Shaping an antibody Fv against a Bacteroides sialidase family protein

The surface this antibody covers on its target, a sialidase family protein from Bacteroides, is made mostly of loops, with several exposed prolines and a small patch of strand.

The target sequence: RQGGINVDDQEAGEAIQGEGAQPILAIQPSILKHKDGRLQVLCRTRNAKIATSWSSDNGETWSKVTLSNVPNNNSGTDAVTMSDGRHILIYNHFSTLPGTPKGPRTPLCIAISEDGINWKPILTLEDSPISQYSYPSIIQGKDGKLHAIYTWRRQRIKYTEIDLSKFK

The starting Fv: VH: EVQLQQSGPELVKPGASVKMSCKASGYTFTDFSFNWVKQSHGKSLEWIGRIGLKDGFIFYNQKFKGKATLTVDKSSRTAHMELRSLTSADSALYFCVRLTLDGVILKEYWGQGTTVTVSS VL: DILLTQSPAILSVSPGERVSFSCRASQSVFKFLHWYQQRTNGSPRLVIKYADMLESGIPSRFSGSGSGTDFTLSINSVESEDIADYYCQQWVEVPLTFGGGTKLEIK

Modelled complex:
């Protein structure tokens, strides 16, 4: 429906911190495939945290949308499941004021998770408080390294390689 | 320049409720949120929650869920906070704060505060 | 919740001395830590934003430093008008949190 995670879902998620429910405004999903066969979606939100939902039936039905422990300021994110089963998220580590679509797009960080629930920041790619780093995309290459691109200060596309063999 | 004018001091009895106001004046096109901060006896500052001016979207500090209720009147640019089931622990100075970003640069404006005194 | 721990609780110094305020975060807030001054009977006002950026209208004797979890506010020659409580604050994550404050006194 109007910016929901699942267009087949007729109910919006509930607000996590209010008296009276507020919808979770989640868009732009990334899909993770877990070793146990479940699918997980991660979405940017206007709700201060990345939203998530799970499917145990290969995408036919999805759990009620909840908010993760990862801050979000309605900025774009991307995620990838690595060949070793670990999950990687590239995002801006900043929650924002509700109702403002122009939250800060800094710092730009990489987080890792084994279970898709507990996310740990492991790398800061950019951290200037006066610049913006937006619209990241990340993949794992055949070389086993992560390859990321993002908009640098709305001026250029920046590329970086990340070798996770140096992180445990 | 934006100014925040808060309602006057309140003396209330335990178990009662109080509703205070915060009016934003001055010229601005910027969407912003009203934030509420409790200051207990001149020291500890605690964020209560925030409400967006235009969309009415609310975030509460979990500690104040059920204690505080935030509302906003868009046309008068006035936010309200109601505190319920008052106890002596609620006696404090309550600030209304406008927080906004100019790009990524933090801007903030504080109201003068509303004193709430809960007398036994 | 990100806990901000300020130390010491009270700083007593003579006029003209350099003073430093400490703030430690329970997890990284990167450079997104802000310092507020609150004089007696006043509202808090921003003095340093983003760890080290001086707010407009604040005297140049104020400075800030740090990143990650450890932050310092400094006044290089304390004046009587600097008597106040000082708070650090983050809003990288909700809930927004403040340190417990450090009171600056002049001997």
């Amino acid at each position: 429906r109007q910016g929901g995670i699942n267009v087949d879902d007729q109910e919006a998620g509930e607000a996590i911190q209010g008296e009276g429910a507020q919808p979770i405004l989640a868009i732009q999903p990334s899909i993770l495939k877990h070793k146990d066969g479940r699918l997980q979606v991660l979405c940017r939100t206007r709700n201060a945290k990345i939203a998530t939902s799970w499917s145990s039936d290969n995408g036919e039905t999805w759990s009620k949308v909840t908010l993760s422990n990862v801050p979000n300021n309605n900025s774009g994110t991307d995620a990838v499941t690595m060949s070793d089963g670990r999950h990687i998220l590239i995002y801006n580590h900043f929650s924002t004021l509700p109702g403002t679509p122009k939250g800060p797009r800094t710092p730009l960080c990489i987080a890792i998770s084994e279970d898709g629930i507990n996310w740990k920041p492991i790398l800061t790619l950019e951290d200037s408080p006066i610049s913006q780093y937006s619209y990241p995309s990340i993949i794992q290459g055949k070389d086993g390294k992560l390859h990321a691109i993002y908009t640098w200060r709305r001026q250029r596309i920046k590329y970086t390689e990340i070798d996770l063999s140096k992180f445990k | 320049e934006v100014q925040l004018q808060q309602s006057g001091p309140e003396l209330v009895k335990p178990g009662a409720s109080v509703k205070m106001s915060c009016k934003a004046s001055g010229y601005t096109f910027t969407d912003f949120s009203f934030n509420w901060v409790k200051q207990s006896h001149g020291k500890s500052l605690e964020w209560i929650g925030r409400i967006g001016l235009k969309d009415g979207f609310i975030f509460y500090n979990q500690k104040f869920k059920g204690k505080a209720t935030l509302t906003v009147d868009k046309s008068s640019r006035t936010a309200h906070m109601e505190l319920r089931s008052l106890t002596s622990a609620d006696s404090a100075l309550y600030f209304c704060v406008r927080l906004t970003l100019d790009g990524v640069i933090l801007k903030e404006y504080w109201g003068q505060g509303t004193t709430v005194t809960v007398s036994s | 919740d990100i806990l901000l721990t300020q130390s010491p609780a009270i700083l007593s110094v003579s006029p003209g001395e350099r003073v430093s305020f400490s703030c430690r975060a329970s997890q990284s807030v990167f450079k997104f830590l802000h310092w507020y001054q609150q004089r007696t009977n006043g509202s808090p006002r921003l003095v340093i934003k983003y760890a080290d950026m001086l707010e407009s209208g604040i005297p140049s004797r104020f400075s800030g430093s740090g990143s990650g979890t450890d932050f310092t506010l400094s006044i290089n020659s304390v004046e009587s008008e600097d008597i106040a409580d000082y708070y650090c604050q983050q809003w990288v994550e909700v809930p927004l949190t403040f340190g417990g404050g450090t009171k600056l006194e002049i001997k």

Heavy and light chain residues carry the prefixes H: and L:, unprefixed residues belong to the target, and numbering runs sequentially along each chain. All structures and binding outcomes here are computed, and none is measured. Each round alters the current lead, initially the starting Fv.

Round 1 tries H:F59L + L:F32Y. H:F59 rests against N47, A48 and P98, and L:F32 against F94, T106, P107 and P129. Versus the current lead, the variant is probably an equally good binder, and it is not kept. The leucine loses P98, while the tyrosine keeps the old contacts and hydrogen-bonds to T106. These effects may cancel, or both may be small.

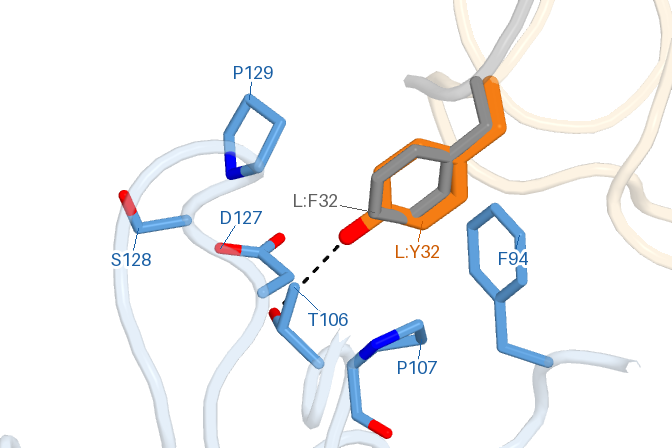
L:F32Y beside F94, T106, P107 and P129, with the old side chain gray, the new one orange and target residues blue. Dashes in these pictures mark polar contacts in a single prediction; the discussion ignores those that don't recur across predictions.

Round 2 tries H:F57Y + H:I58S in CDR-H2. H:F57 leans on Q22, and the backbone of H:I58 hydrogen-bonds to it. The interface is predicted to bind far worse, and no reliable complex emerges. Serine retains the backbone needed for that bond, so the trouble may be lost support for the loop or a poorly accommodated tyrosine hydroxyl.

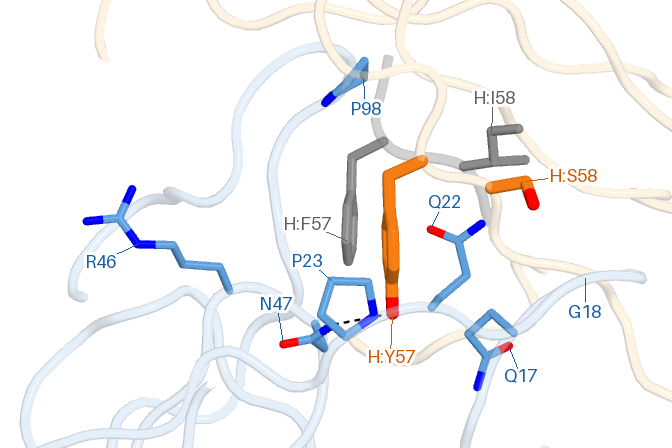
H:F57Y + H:I58S near Q17, Q22, P23 and R46.

Round 3 tries L:F30A + L:V94Q. L:F30 covers H93, P107, C109 and T124, while L:V94 hydrogen-bonds to S95 through its backbone. This binder is expected to stick far worse than the current lead. Its placement is uncertain, but alanine is too small to cover the same patch, a plausible cost alongside any from the glutamine.

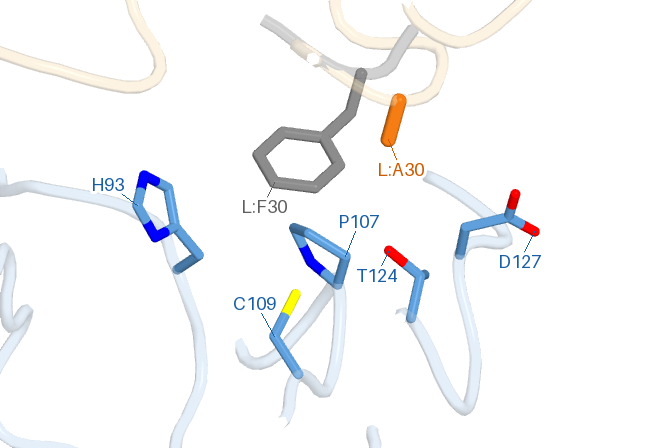
L:F30A facing H93, P107, C109 and T124.

Round 4 tries H:D31G + L:Y50R. H:D31 only grazes G99, and L:Y50 lies against P129. The pair appears detrimental to predicted binding. Glycine still grazes G99 and arginine still reaches P129, but L:M53 loses I130. A flexible, charged chain may suit this nonpolar spot less than a ring does, though the glycine could also contribute.

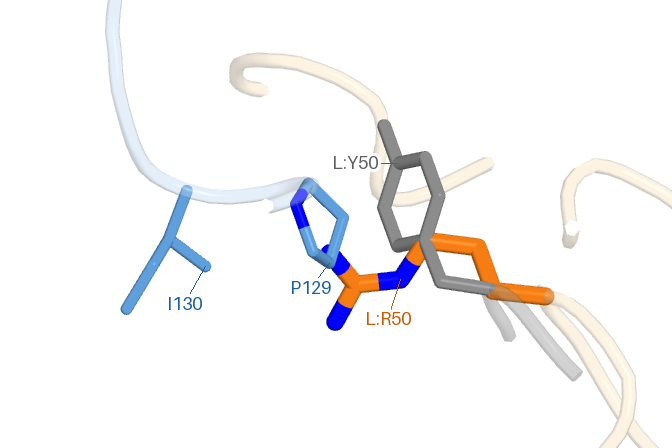
L:Y50R beside P129 and I130.

Round 5 tries L:V92Y + L:E93V in CDR-L3. L:V92 touches H93 and F94 and makes backbone hydrogen bonds with S95. L:E93 touches P71 and hydrogen-bonds to H93. The computed result is much weaker binding, with no dependable pose. A bulky tyrosine might disturb the close backbone pairing, but its effect cannot be separated from the valine's.

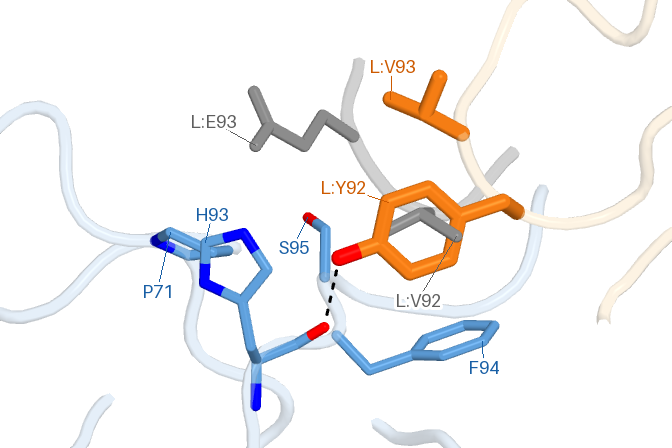
L:V92Y + L:E93V near P71, H93, F94 and S95.

Round 6 tries H:F59Y + H:L99V. H:F59 meets N47, A48 and P98, and H:L99 meets L97. The variant is probably the stronger binder and becomes the current lead. Tyrosine keeps only A48, valine touches P98, and H:S33 gains hydrogen bonding to the P98 backbone. Although H:L101 loses P104 and L:W91 loses F94, the pair may let the heavy chain settle better around P98.

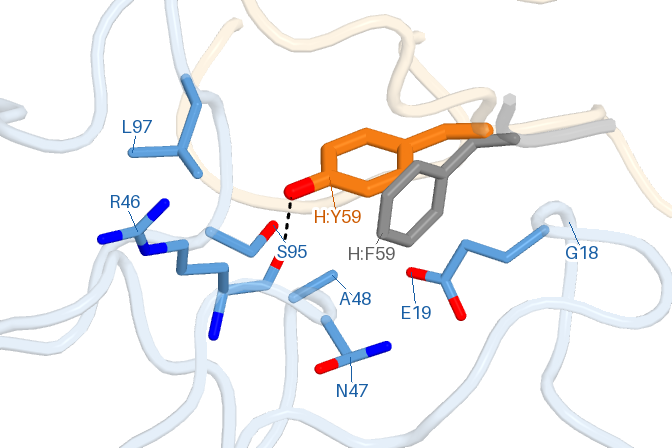
H:F59Y near R46, N47, A48 and L97.

Round 7 tries L:F30Y + L:E93I. L:F30 spans H93, P107, C109 and T124, while L:E93 touches P71 and H93 and hydrogen-bonds to the latter. The interface is predicted to bind better, and both substitutions carry forward. Tyrosine covers the same patch, and isoleucine keeps both neighbours without the hydrogen bond, suggesting that nonpolar contact serves well enough there. L:K31 now reaches P129 and the contacts lost to P104 and F94 return, though L:V92 leaves H93.

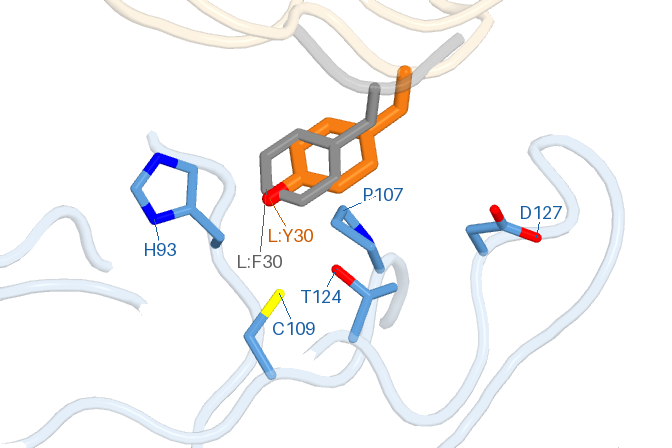
L:F30Y facing H93, P107, C109 and T124.

Round 8 tries L:F32W + L:V94M. L:F32 sits among F94, T106 and P129, and L:V94 touches S95 and bonds to it through the backbone. This binder is expected to stick far worse than the current lead, and it cannot be placed with confidence. Both replacements are larger, so crowding is a reasonable guess.

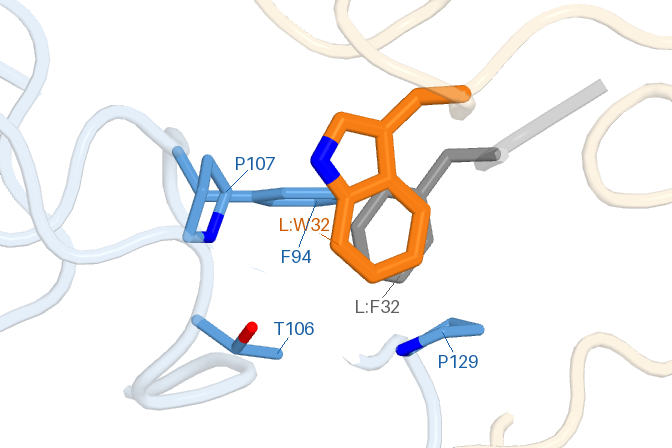
L:F32W among F94, T106, P107 and P129.

Round 9 tries H:S33D + L:F32R. H:S33 hydrogen-bonds to the P98 backbone, and L:F32 contacts F94, T106 and P129. The pair appears highly detrimental to predicted binding, leaving no credible complex. Aspartate cannot normally donate a hydrogen bond as serine does, and arginine brings charge into a largely nonpolar site. Either could be responsible.

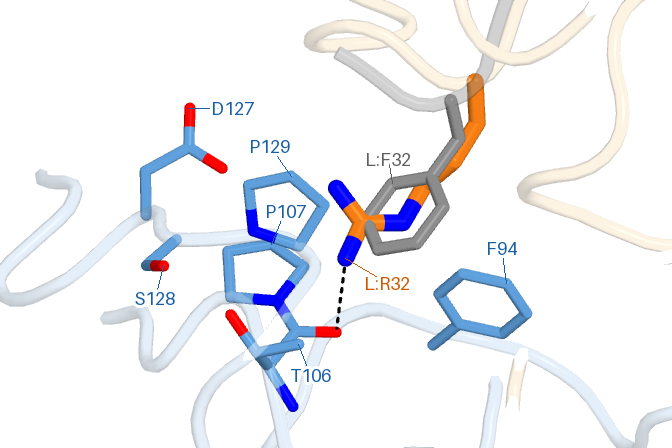
L:F32R near F94, T106, P129 and D127.

Round 10 tries L:Y30R + L:I93E. L:Y30 covers H93, P107, C109 and T124, and L:I93 touches P71 and H93. What these produce is much weaker predicted binding, without a trustworthy pose. Glutamate was accommodated at L:93 in earlier leads, so suspicion falls more on replacing the ring with arginine.

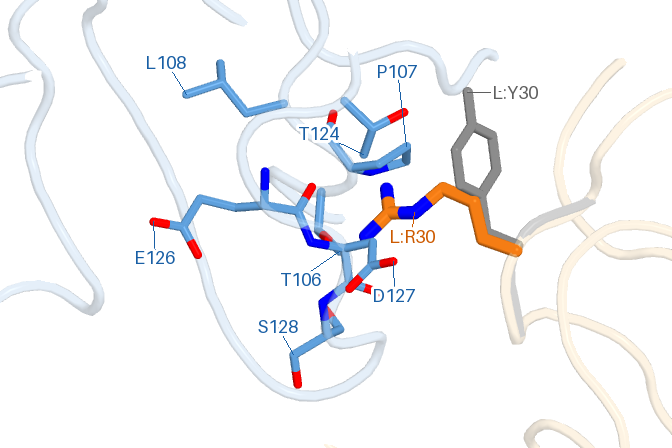
L:Y30R, laid onto the earlier design's pose, near P107, T124, E126 and D127.

Round 11 tries H:T100S + L:M53P. H:T100 just brushes P98, and L:M53 touches I130. The variant is probably as good a binder as the current lead, which stays. Serine still brushes P98 and proline makes no lasting contact, while H:L106 gains P98 and L:L96 gains T96. The methionine contact seems dispensable, or else these gains offset its loss.

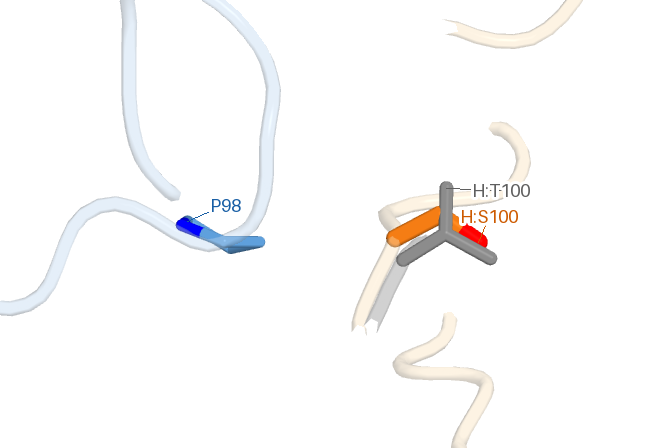
H:T100S beside P98.

Round 12 tries H:Y59R + L:Y50N. H:Y59 rests on A48, and L:Y50 on P129 and I130. The interface is predicted to bind far worse, and the docking is unresolved. Both substitutions trade a ring for a strongly polar group against nonpolar partners, and the arginine may also be repelled by nearby R46.

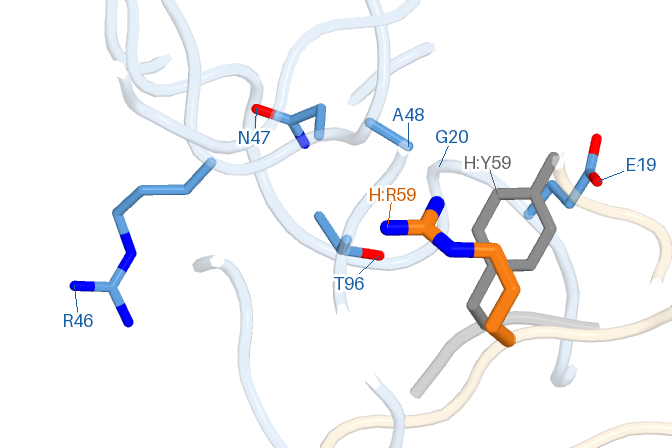
H:Y59R near E19, R46, N47 and A48.

Round 13 tries L:Y30W + L:V92L. L:Y30 lies across H93, P107, C109 and T124, while L:V92 touches F94 and makes backbone hydrogen bonds with S95 and T96. This binder is expected to stick better than the current lead and replaces it. Tryptophan extends the patch to D127, and leucine adds H93 while preserving the backbone bonds. L:L96 gains T96, and H:L101 loses P104. Fuller coverage around H93 probably helps, through either substitution or both.

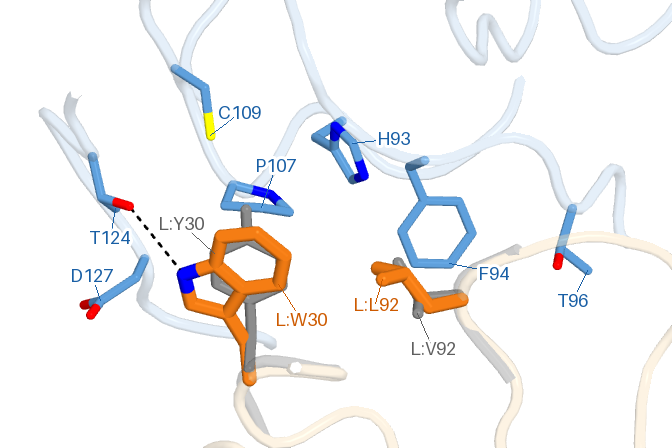
L:Y30W + L:V92L against H93, F94, P107, C109, T124 and D127.

Round 14 tries H:L101F + L:W30S. H:L101 touches P98, and L:W30 covers H93, P107, C109, T124 and D127. The pair appears highly detrimental to predicted binding. Phenylalanine adds P104 and H:Y59 bonds to the N47 backbone, but serine only skims P107 and D127. Uncovering that patch is a likely cost, although the heavy chain also suffers: H:S33 and H:V99 lose P98, and H:D31 loses T100.

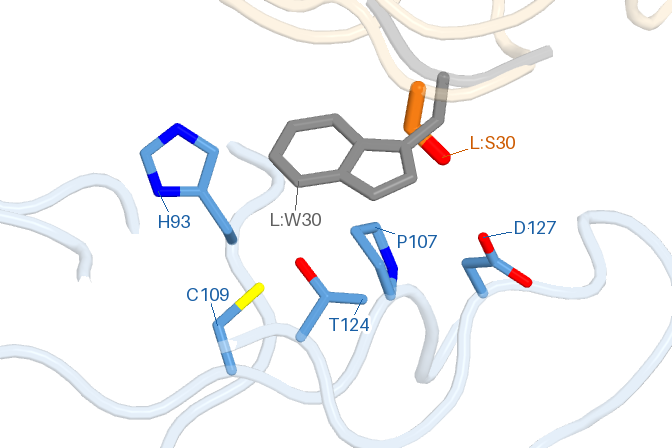
L:W30S facing H93, P107, C109, T124 and D127.

Round 15 tries H:S33M + L:Y50M. H:S33 hydrogen-bonds to the P98 backbone, and L:Y50 lies against P129. The modelled result is much weaker binding, with no settled pose. Methionine offers neither serine's hydroxyl nor tyrosine's flat face, and either loss could matter.

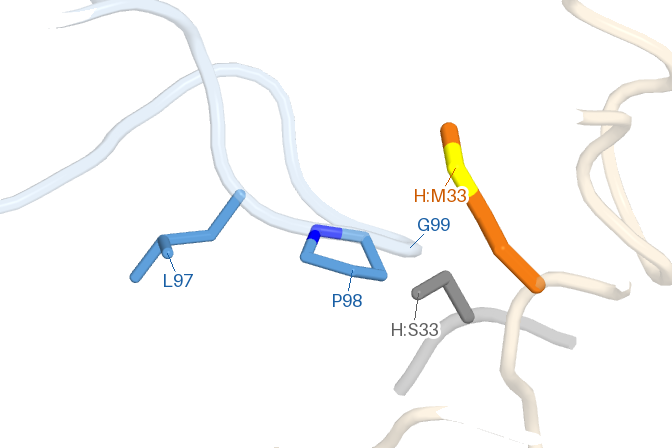
H:S33M near L97, P98 and G99.

The best design is the lead from round 13, predicted to bind far better than the start through a confidently modelled interface. It carries H:F59Y + H:L99V + L:F30W + L:V92L + L:E93I.

Its sequence: VH: EVQLQQSGPELVKPGASVKMSCKASGYTFTDFSFNWVKQSHGKSLEWIGRIGLKDGFIYYNQKFKGKATLTVDKSSRTAHMELRSLTSADSALYFCVRVTLDGVILKEYWGQGTTVTVSS VL: DILLTQSPAILSVSPGERVSFSCRASQSVWKFLHWYQQRTNGSPRLVIKYADMLESGIPSRFSGSGSGTDFTLSINSVESEDIADYYCQQWLIVPLTFGGGTKLEIK

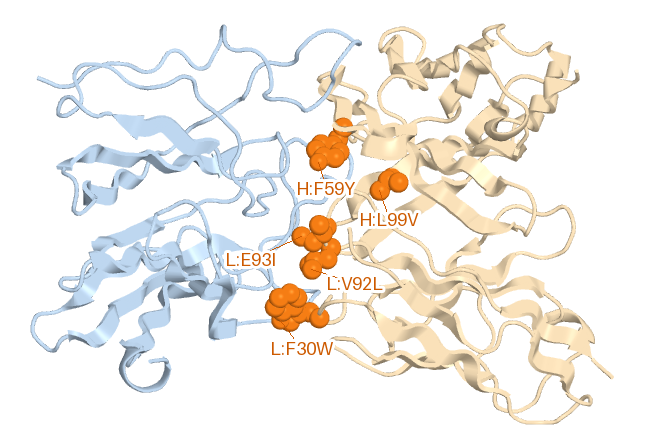
The final complex, with the target pale blue, the binder pale orange and side chains that differ from the start as orange spheres.

Since every round pairs substitutions, preferences at single positions remain inferences. The predictions favor a large aromatic at L:30, over H93, P107, C109 and T124, and variants with alanine, serine or arginine there all fare much worse. They also favor phenylalanine or tyrosine at L:32 and tyrosine at L:50, both against P129. In CDR-L3, they favor leucine at L:92, isoleucine at L:93 and valine at L:94, combining nonpolar contact around P71, H93 and F94 with backbone bonds to S95 and T96.

On the heavy chain, the predictions favor serine at H:33 and valine at H:99 around P98, tyrosine at H:59 over A48, and keeping H:F57 and H:I58 beside Q22. L:53 and H:100 seem more forgiving. The changes to avoid are charged replacements for the contacting rings, loss of the H:33 hydroxyl, and very bulky residues at L:32 or L:92, where the fit may leave little spare room.